Replacements in a minibinder against a hemerythrin-like protein

The target is a hemerythrin-like domain-containing protein from Betaproteobacteria, and the binder is a 65-residue minibinder.

Target sequence: MRPLRPGRAPVPSPKPLETTMNRIAEFNAEANAVTDREHEEQLRLLQALSDAVERQAAASEVASMLEALISYSEAHFMSEELLMRMKSYDDYEDHQDDHVNMLTSMQFMAVAHEAGHTALIPGKVHDVLNFITLHIATRDKRLADYLRLGN

Starting binder: DYFEENMDYLRRRLPPAEVERVEAELRRLAAEFAARRGISEEDLLNDPALFPEFVAFIRERLLAQ

Predicted structure:
């Protein structure tokens, strides 16, 4: 039995620019409703993790948050990579390298927590948040443009 | 659970025929992975502790290169 679909946020990254016509909004409404949701979830998990560490949450709570962050990110990145393979995306390798980099940073935080160095996590979260923001604005935008133009 | 999230992501972006092909391939890999570990596909898909290992298997078969 498959679970039901959650509500989604149809949030384009677009600027509803200029006027009544929104070329970017049309493109982004289709891609962004989904991309924004996955990015929002990753960003939310990262921020929640940093906040929990700064509030000195229990070690088991921090471990659970790290597990959730990593599992969600692995699932999302795999879906995106499958899409890229299905579309023969020409920038697949650089995009996938970013995913490896982000997962490596998340795994670093899990190892640091297990080793008792939980205080390192907020700084690393800051680094990952900056990286994923740039990733969305560059790599994910390029992919979204590719999909739009290749139809 | 995560399997369904993957399929939902792809359904929103791919034509149904392409989604069917990907789903068939992923289910074939699930069967192969489960067989290698001596478990059923149902056990695999209902056990969230196995999901990260299954993802690694998928990456090795479909995404590496």

The site is mostly helical, centered on the target's stretch from E67 to K87, where acidic and small polar residues alternate with hydrophobic ones. All structures here are computed, and each reported effect reflects a modelled interface score, not a measurement. The starting binder cannot be placed on the target with confidence, and it serves as the first lead.

Mutant 1. N6S is predicted to stabilize the complex greatly. The binder now takes up a defined position, with S6 in its first helix hydrogen bonding to the backbone of target A75. A short hydroxyl side chain may fit where the helices come close, though there are no reliable N6 contacts for comparison. This becomes the current lead.

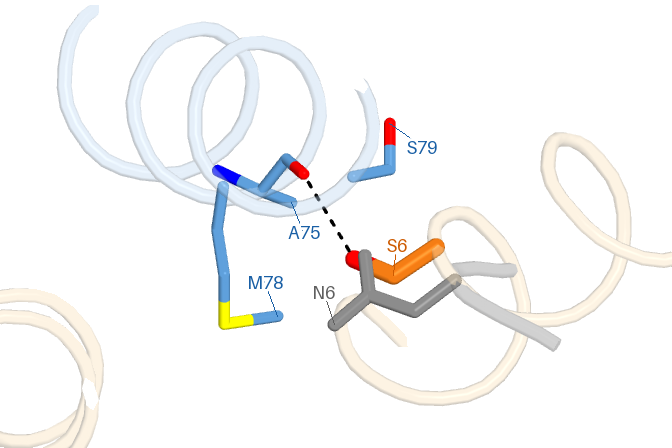
N6S beside target A75, M78 and S79, with the old side chain gray, the new one orange and target residues blue. These views use one predicted model apiece and draw its polar contacts as dashes; the text follows the consensus of the predictions, so the two can differ.

Mutant 2. With E5I, predicted binding is improved. The glutamate in the binder's first helix lay against target Y72; isoleucine keeps that contact and adds target A75. A branched hydrocarbon probably suits this aromatic and methyl surface better than a charged group does. I5 joins S6 in the current lead.

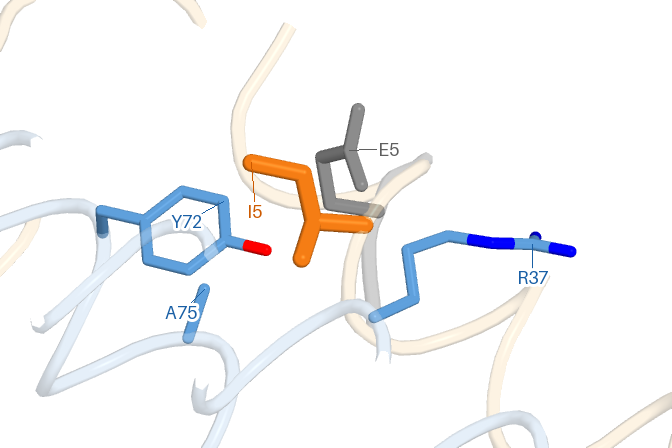
E5I with target R37, Y72 and A75.

Mutant 3. R59Y is a far poorer predicted binder. R59, in the binder's fourth helix, formed salt bridges with target E74 and E81. Tyrosine instead hydrogen bonds to the backbone of target M78 and leans on L82 and R85. The binder shifts, gaining polar contacts through its S6 and R13 but losing those of its E18, L26 and P48. Giving up the charge pairing is a likely cause, and R59 stays.

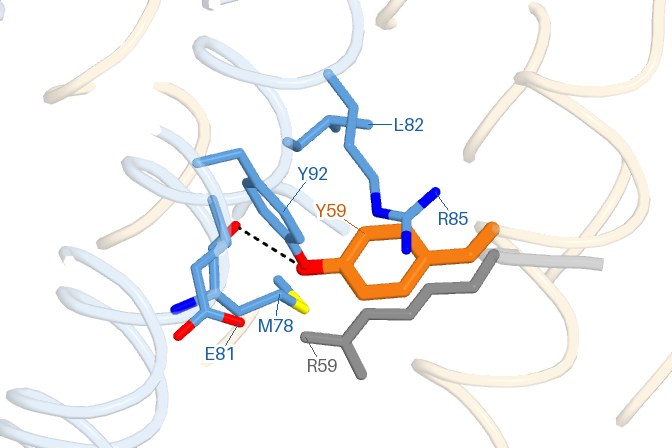
R59Y near target M78, E81, L82 and R85, with the old binder superposed on the new placement.

Mutant 4. F51S is predicted to destabilize the complex. The ring, on the binder's fourth helix, covered target A75, whereas serine touches nothing consistently. Binder P52 also leaves target E74, and binder L10 leaves S79. New salt bridges to target R37 and K87 apparently cannot make up for the lost nonpolar cover. F51 is retained.

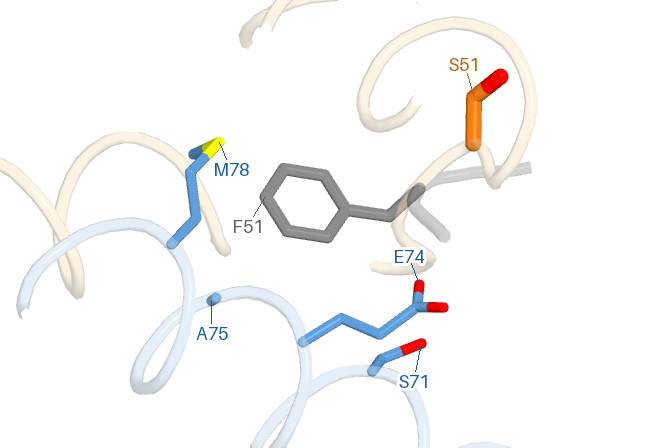
F51S with target S71, E74, A75 and M78.

Mutant 5. Y9L and A49S together greatly reduce predicted binding. Y9, in the binder's first helix, spanned target E38, H76, S79, E80 and L83; leucine no longer reaches E80 or L83. Binder R12 also loses its salt bridge to target E38. Loop position 49 has no lasting contact as either residue, so suspicion falls on the missing ring, but the pair does not isolate it. Neither is kept.

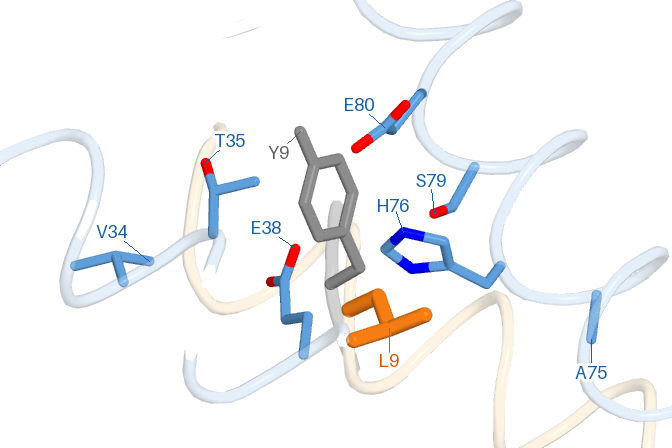
Y9L with target E38, H76, S79 and E80.

Mutant 6. The pair Y2M and L63M is far inferior by the score. Near the binder's N-terminus, methionine keeps the tyrosine's contact with target S71 and adds A75. In the fourth helix, M63 moves to target Y92 and E93, abandoning E81, L82 and R85. Binder L62 partly fills in, but binder R59 loses its salt bridge to target E74. Either replacement could be responsible, and both are dropped.

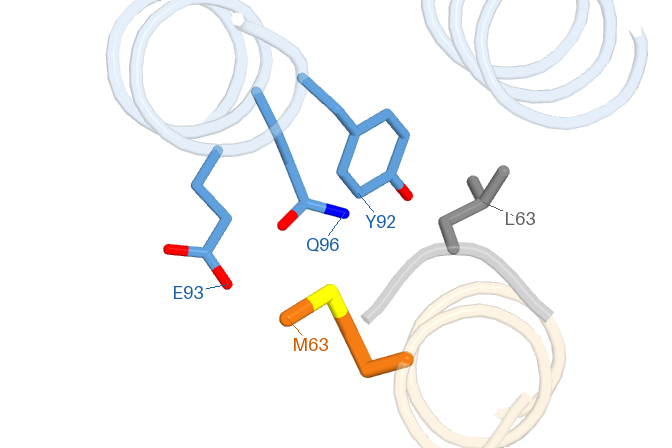
L63M near target Y92, E93 and Q96, with the old binder overlaid on the new placement.

Mutant 7. I58Y is predicted to bind much more weakly. Isoleucine in the binder's fourth helix rested on target M78, and tyrosine touches both M78 and L82. However, binder L63 loses target E81, L82 and its backbone hydrogen bond to R85. The ring may be crowding the end of the helix away from the surface. The current lead stands.

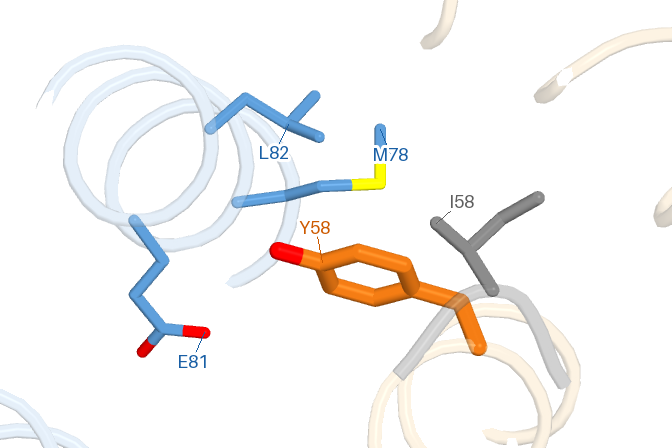
I58Y with target M78, E81 and L82.

Mutant 8. Predicted binding is reduced by L26Y. Leucine in the binder's second helix met target L82, while tyrosine meets M78 instead. The first helix adjusts too: binder S6 gains a hydrogen bond to target S79 as binder L10 loses touch with it. A compact aliphatic side chain seems the better fit beside this hydrophobic patch, and L26 remains.

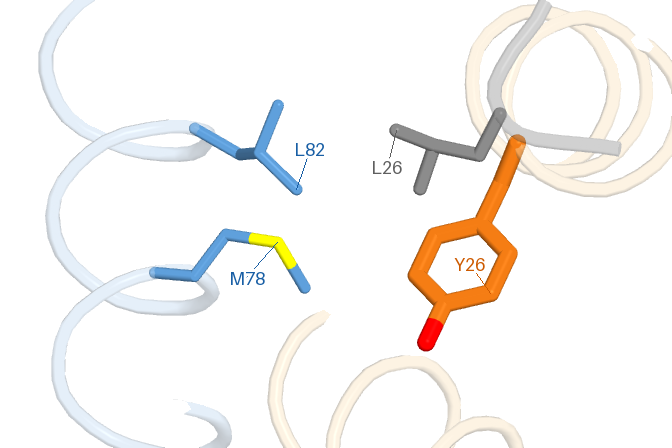
L26Y with target M78 and L82.

Mutant 9. R59E is predicted to destabilize the complex severely. The binder's salt bridges to target E74 and E81 give way to one with target R85, and binder L10 comes off target L82. Reversing the charge puts an acid at a position that faced acids, and the new partner seems a poor substitute. As with tyrosine, the lead keeps arginine.

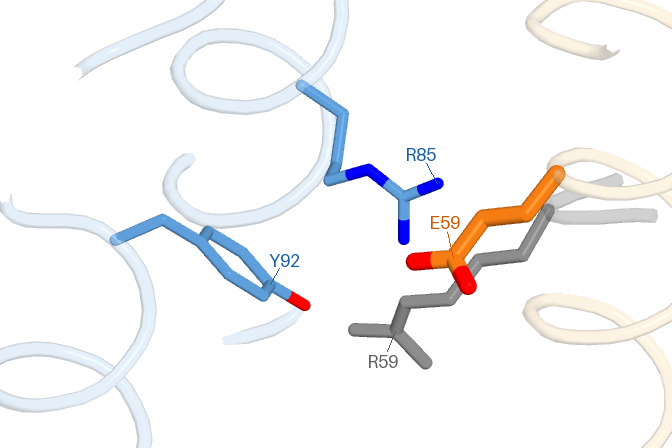
R59E near target R85 and Y92, with the old binder laid over the new placement.

Mutant 10. Y2Q is a much poorer predicted binder. Glutamine retains the tyrosine's contact with target S71, hydrogen bonds to its backbone and reaches A75. Salt bridges appear elsewhere, but binder P48 loses its backbone hydrogen bond to target S71, binder V55 leaves E74 and binder R13 leaves L83. The P48 bond also vanished in the mutant containing Y2M, suggesting that the ring helps organize this edge. Y2 stays.

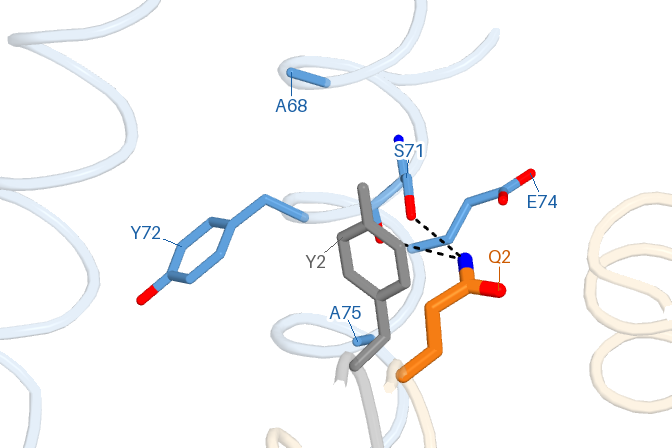
Y2Q with target S71, Y72, E74 and A75.

Mutant 11. R13Q leaves predicted binding essentially unchanged. Both side chains, late in the binder's first helix, lie against target L83, and glutamine also touches V34. Binder Y9 picks up target T35 while binder L10 loses L82. The arginine had no salt bridge in the current lead, which may be why its charge is dispensable. With no clear gain, R13 is kept.

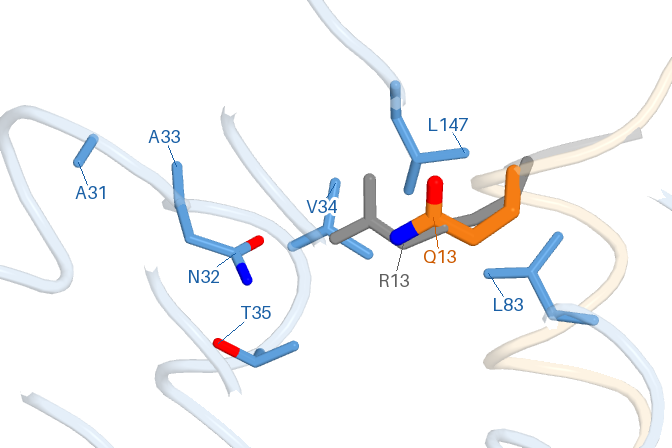
R13Q with target N32, V34, T35 and L83.

Mutant 12. L14I is far inferior by the score. Leucine, in the loop after the binder's first helix, nestled against target L83 and M86; with isoleucine, the whole binder's placement becomes uncertain. Branching nearer the backbone might disturb the loop or its fit, but no dependable contacts remain to show this. The replacement is discarded.

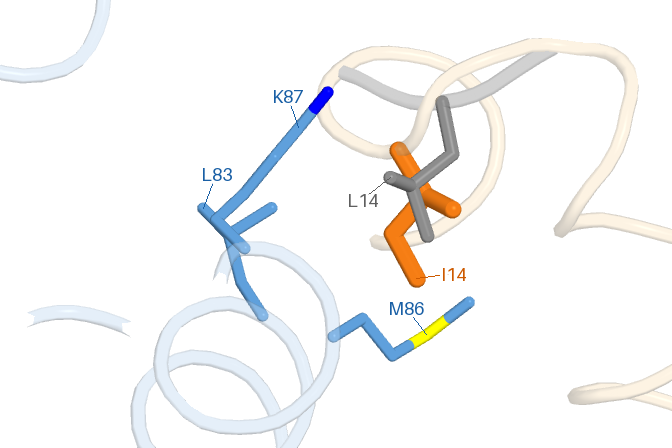
L14I near target L83, M86 and K87, with the mutant superposed on the earlier design's placement.

Mutant 13. I58L is predicted to bind more weakly. Either isomer touches target M78, while at target L82 binder L62 gains a contact and binder L10 loses one. These small differences do not really explain the drop. Since tyrosine also fared badly, the position may prefer a beta-branched side chain, one that forks next to the backbone. The lead is unaltered.

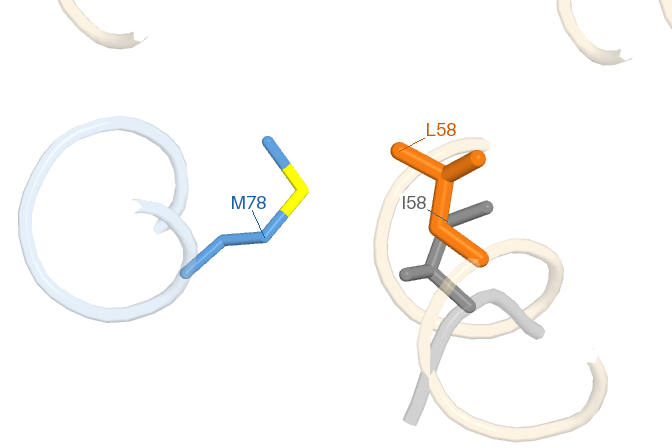
I58L with target M78.

Mutant 14. Combining I58V and A64N gives a better predicted binder. Valine preserves the contact with target M78, which binder L26 now reaches too. In the binder's tail, A64 only grazed target R85, whereas N64 hydrogen bonds to target Q96. Binder L63 trades side-chain contact with target R85 for a backbone hydrogen bond to Y92. A smaller beta-branched residue and a new polar anchor could each help, and their shares cannot be separated. Both enter the current lead.

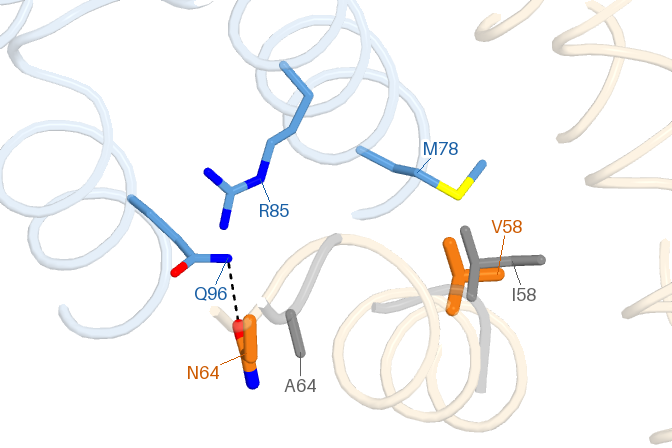
I58V and A64N with target M78, R85 and Q96.

Mutant 15. R59H reduces predicted binding. Histidine hydrogen bonds to target E81 and Q96, in place of the arginine's salt bridges to E74 and E81. Binder L10 and V22 also lose target L82. Shorter and mostly neutral, histidine presumably cannot span the acids, a shortcoming shared with tyrosine and glutamate. R59 is retained.

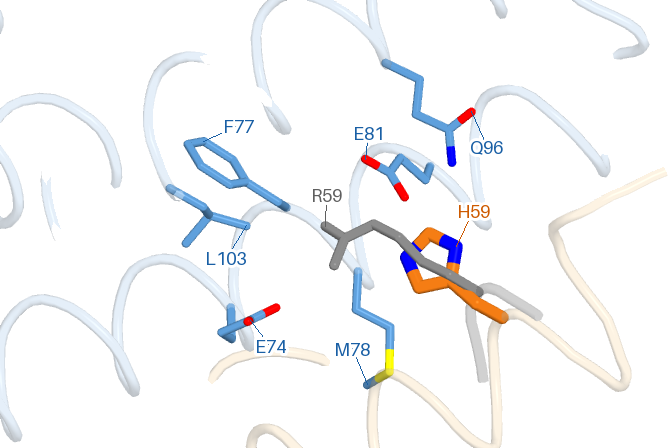
R59H with target E74, M78, E81 and Q96.

Mutant 16. P52W is predicted to destabilize the complex greatly. Proline, early in the binder's fourth helix, sat against target I70 and E74. With tryptophan, no reliable arrangement of the complex emerges. The indole may be too large, or proline's rigidity may be needed to shape the start of the helix. The current lead keeps P52.

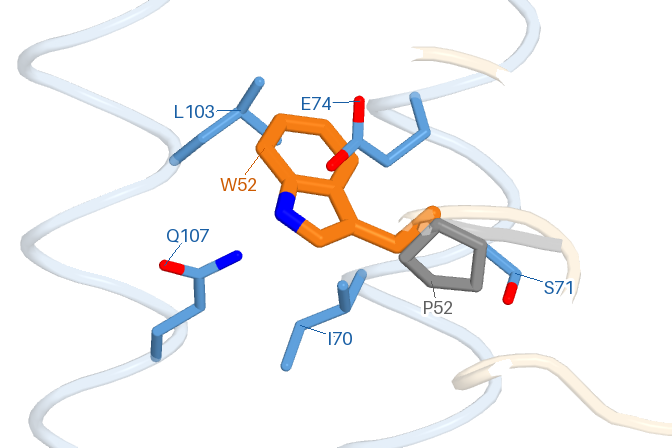
P52W near target I70, S71 and E74, with the mutant overlaid on the earlier design's placement.

Mutant 17. With S6H, predicted binding falls sharply. The serine's hydrogen bond to the backbone of target A75 is replaced by contacts with target M78, S79 and L82, including hydrogen bonds to S79. Yet binder I5 loses target A75, and binder L10 and V22 lose L82. Histidine, like the original asparagine, may be too large for this close approach. S6 stays.

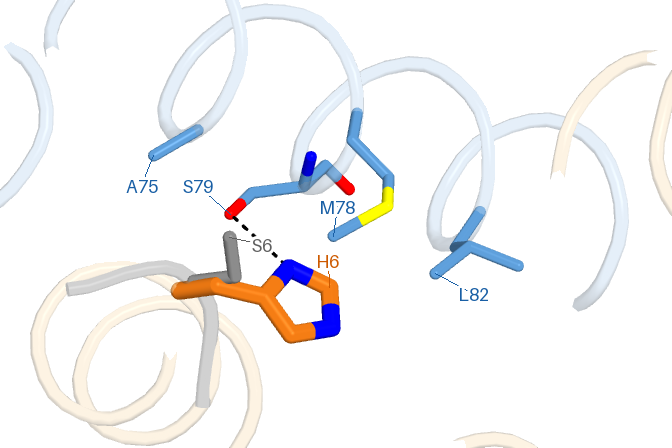
S6H with target A75, M78, S79 and L82.

Mutant 18. R12Y with L63I is predicted to bind far more weakly. R12, in the binder's first helix, touched target V34 and paired with E38, despite the like charge of target R37 nearby; tyrosine makes no consistent contact. L63 lay on target E81 and L82 with backbone hydrogen bonds to R85 and Y92, while isoleucine merely brushes R85. The binder shifts, and its L10 and V22 leave target L82. Both ends of the interface suffer, so neither replacement can be blamed alone, and neither is kept.

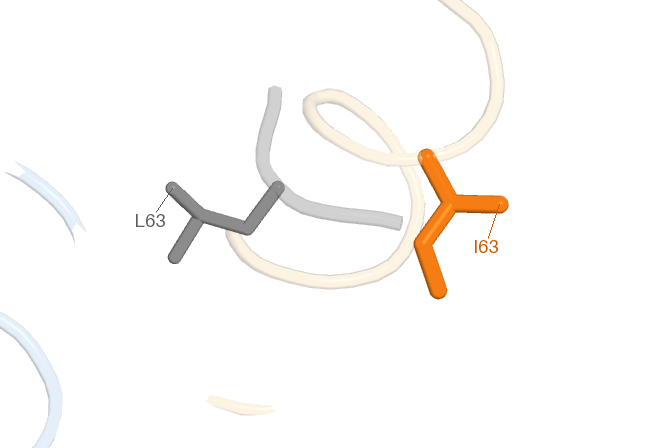
L63I with the old binder superposed on the new placement, where no target residue is near enough to draw.

The best design overall is mutant 14, carrying E5I, N6S, I58V and A64N. It is a far better predicted binder than the start, with a confidently modelled interface.

Final binder: DYFEISMDYLRRRLPPAEVERVEAELRRLAAEFAARRGISEEDLLNDPALFPEFVAFVRERLLNQ

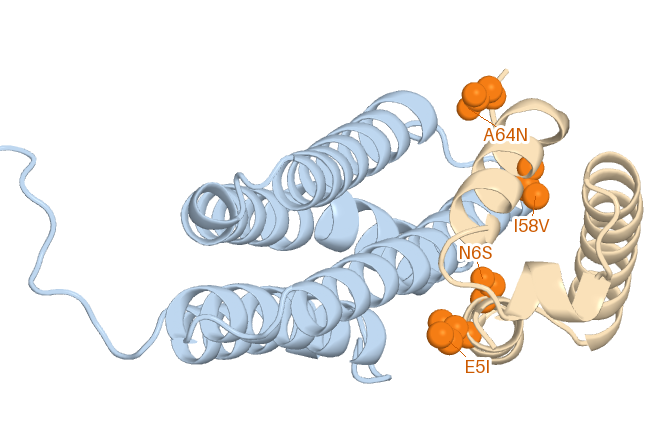
The final complex, with the target pale blue, the binder pale orange and side chains that differ from the start as orange spheres.

The predictions favor a binder that covers the target's Y72, A75, M78, L82, L83 and M86 with closely fitted nonpolar side chains. On the binder, that means isoleucine at 5, phenylalanine at 51, leucine at 14 and 26, and a compact beta-branched residue at 58, supported in the model by L10, V22 and V55. Position 6 does best as a small serine bonding to the backbone of target A75, and position 52 as proline against target I70 and E74.

Around this core, the predictions favor binder R59 between target E74 and E81, and binder Y2 beside target S71. Binder Y9, R12, L63 and N64 also make useful-looking contacts, but were changed only in pairs, so the case for each is less certain. Position 13 accepts arginine or glutamine.

The changes to avoid, by these predictions, are bulkier rings at binder positions 6, 26, 52 and 58, removal of the rings at 2 and 51, and loss of the positive charge at 59. Even swapping leucine and isoleucine is costly at 14 and 58. Extra contacts at a replaced residue often come with lost ones elsewhere, so this target appears to reward side chains that leave their neighbors seated.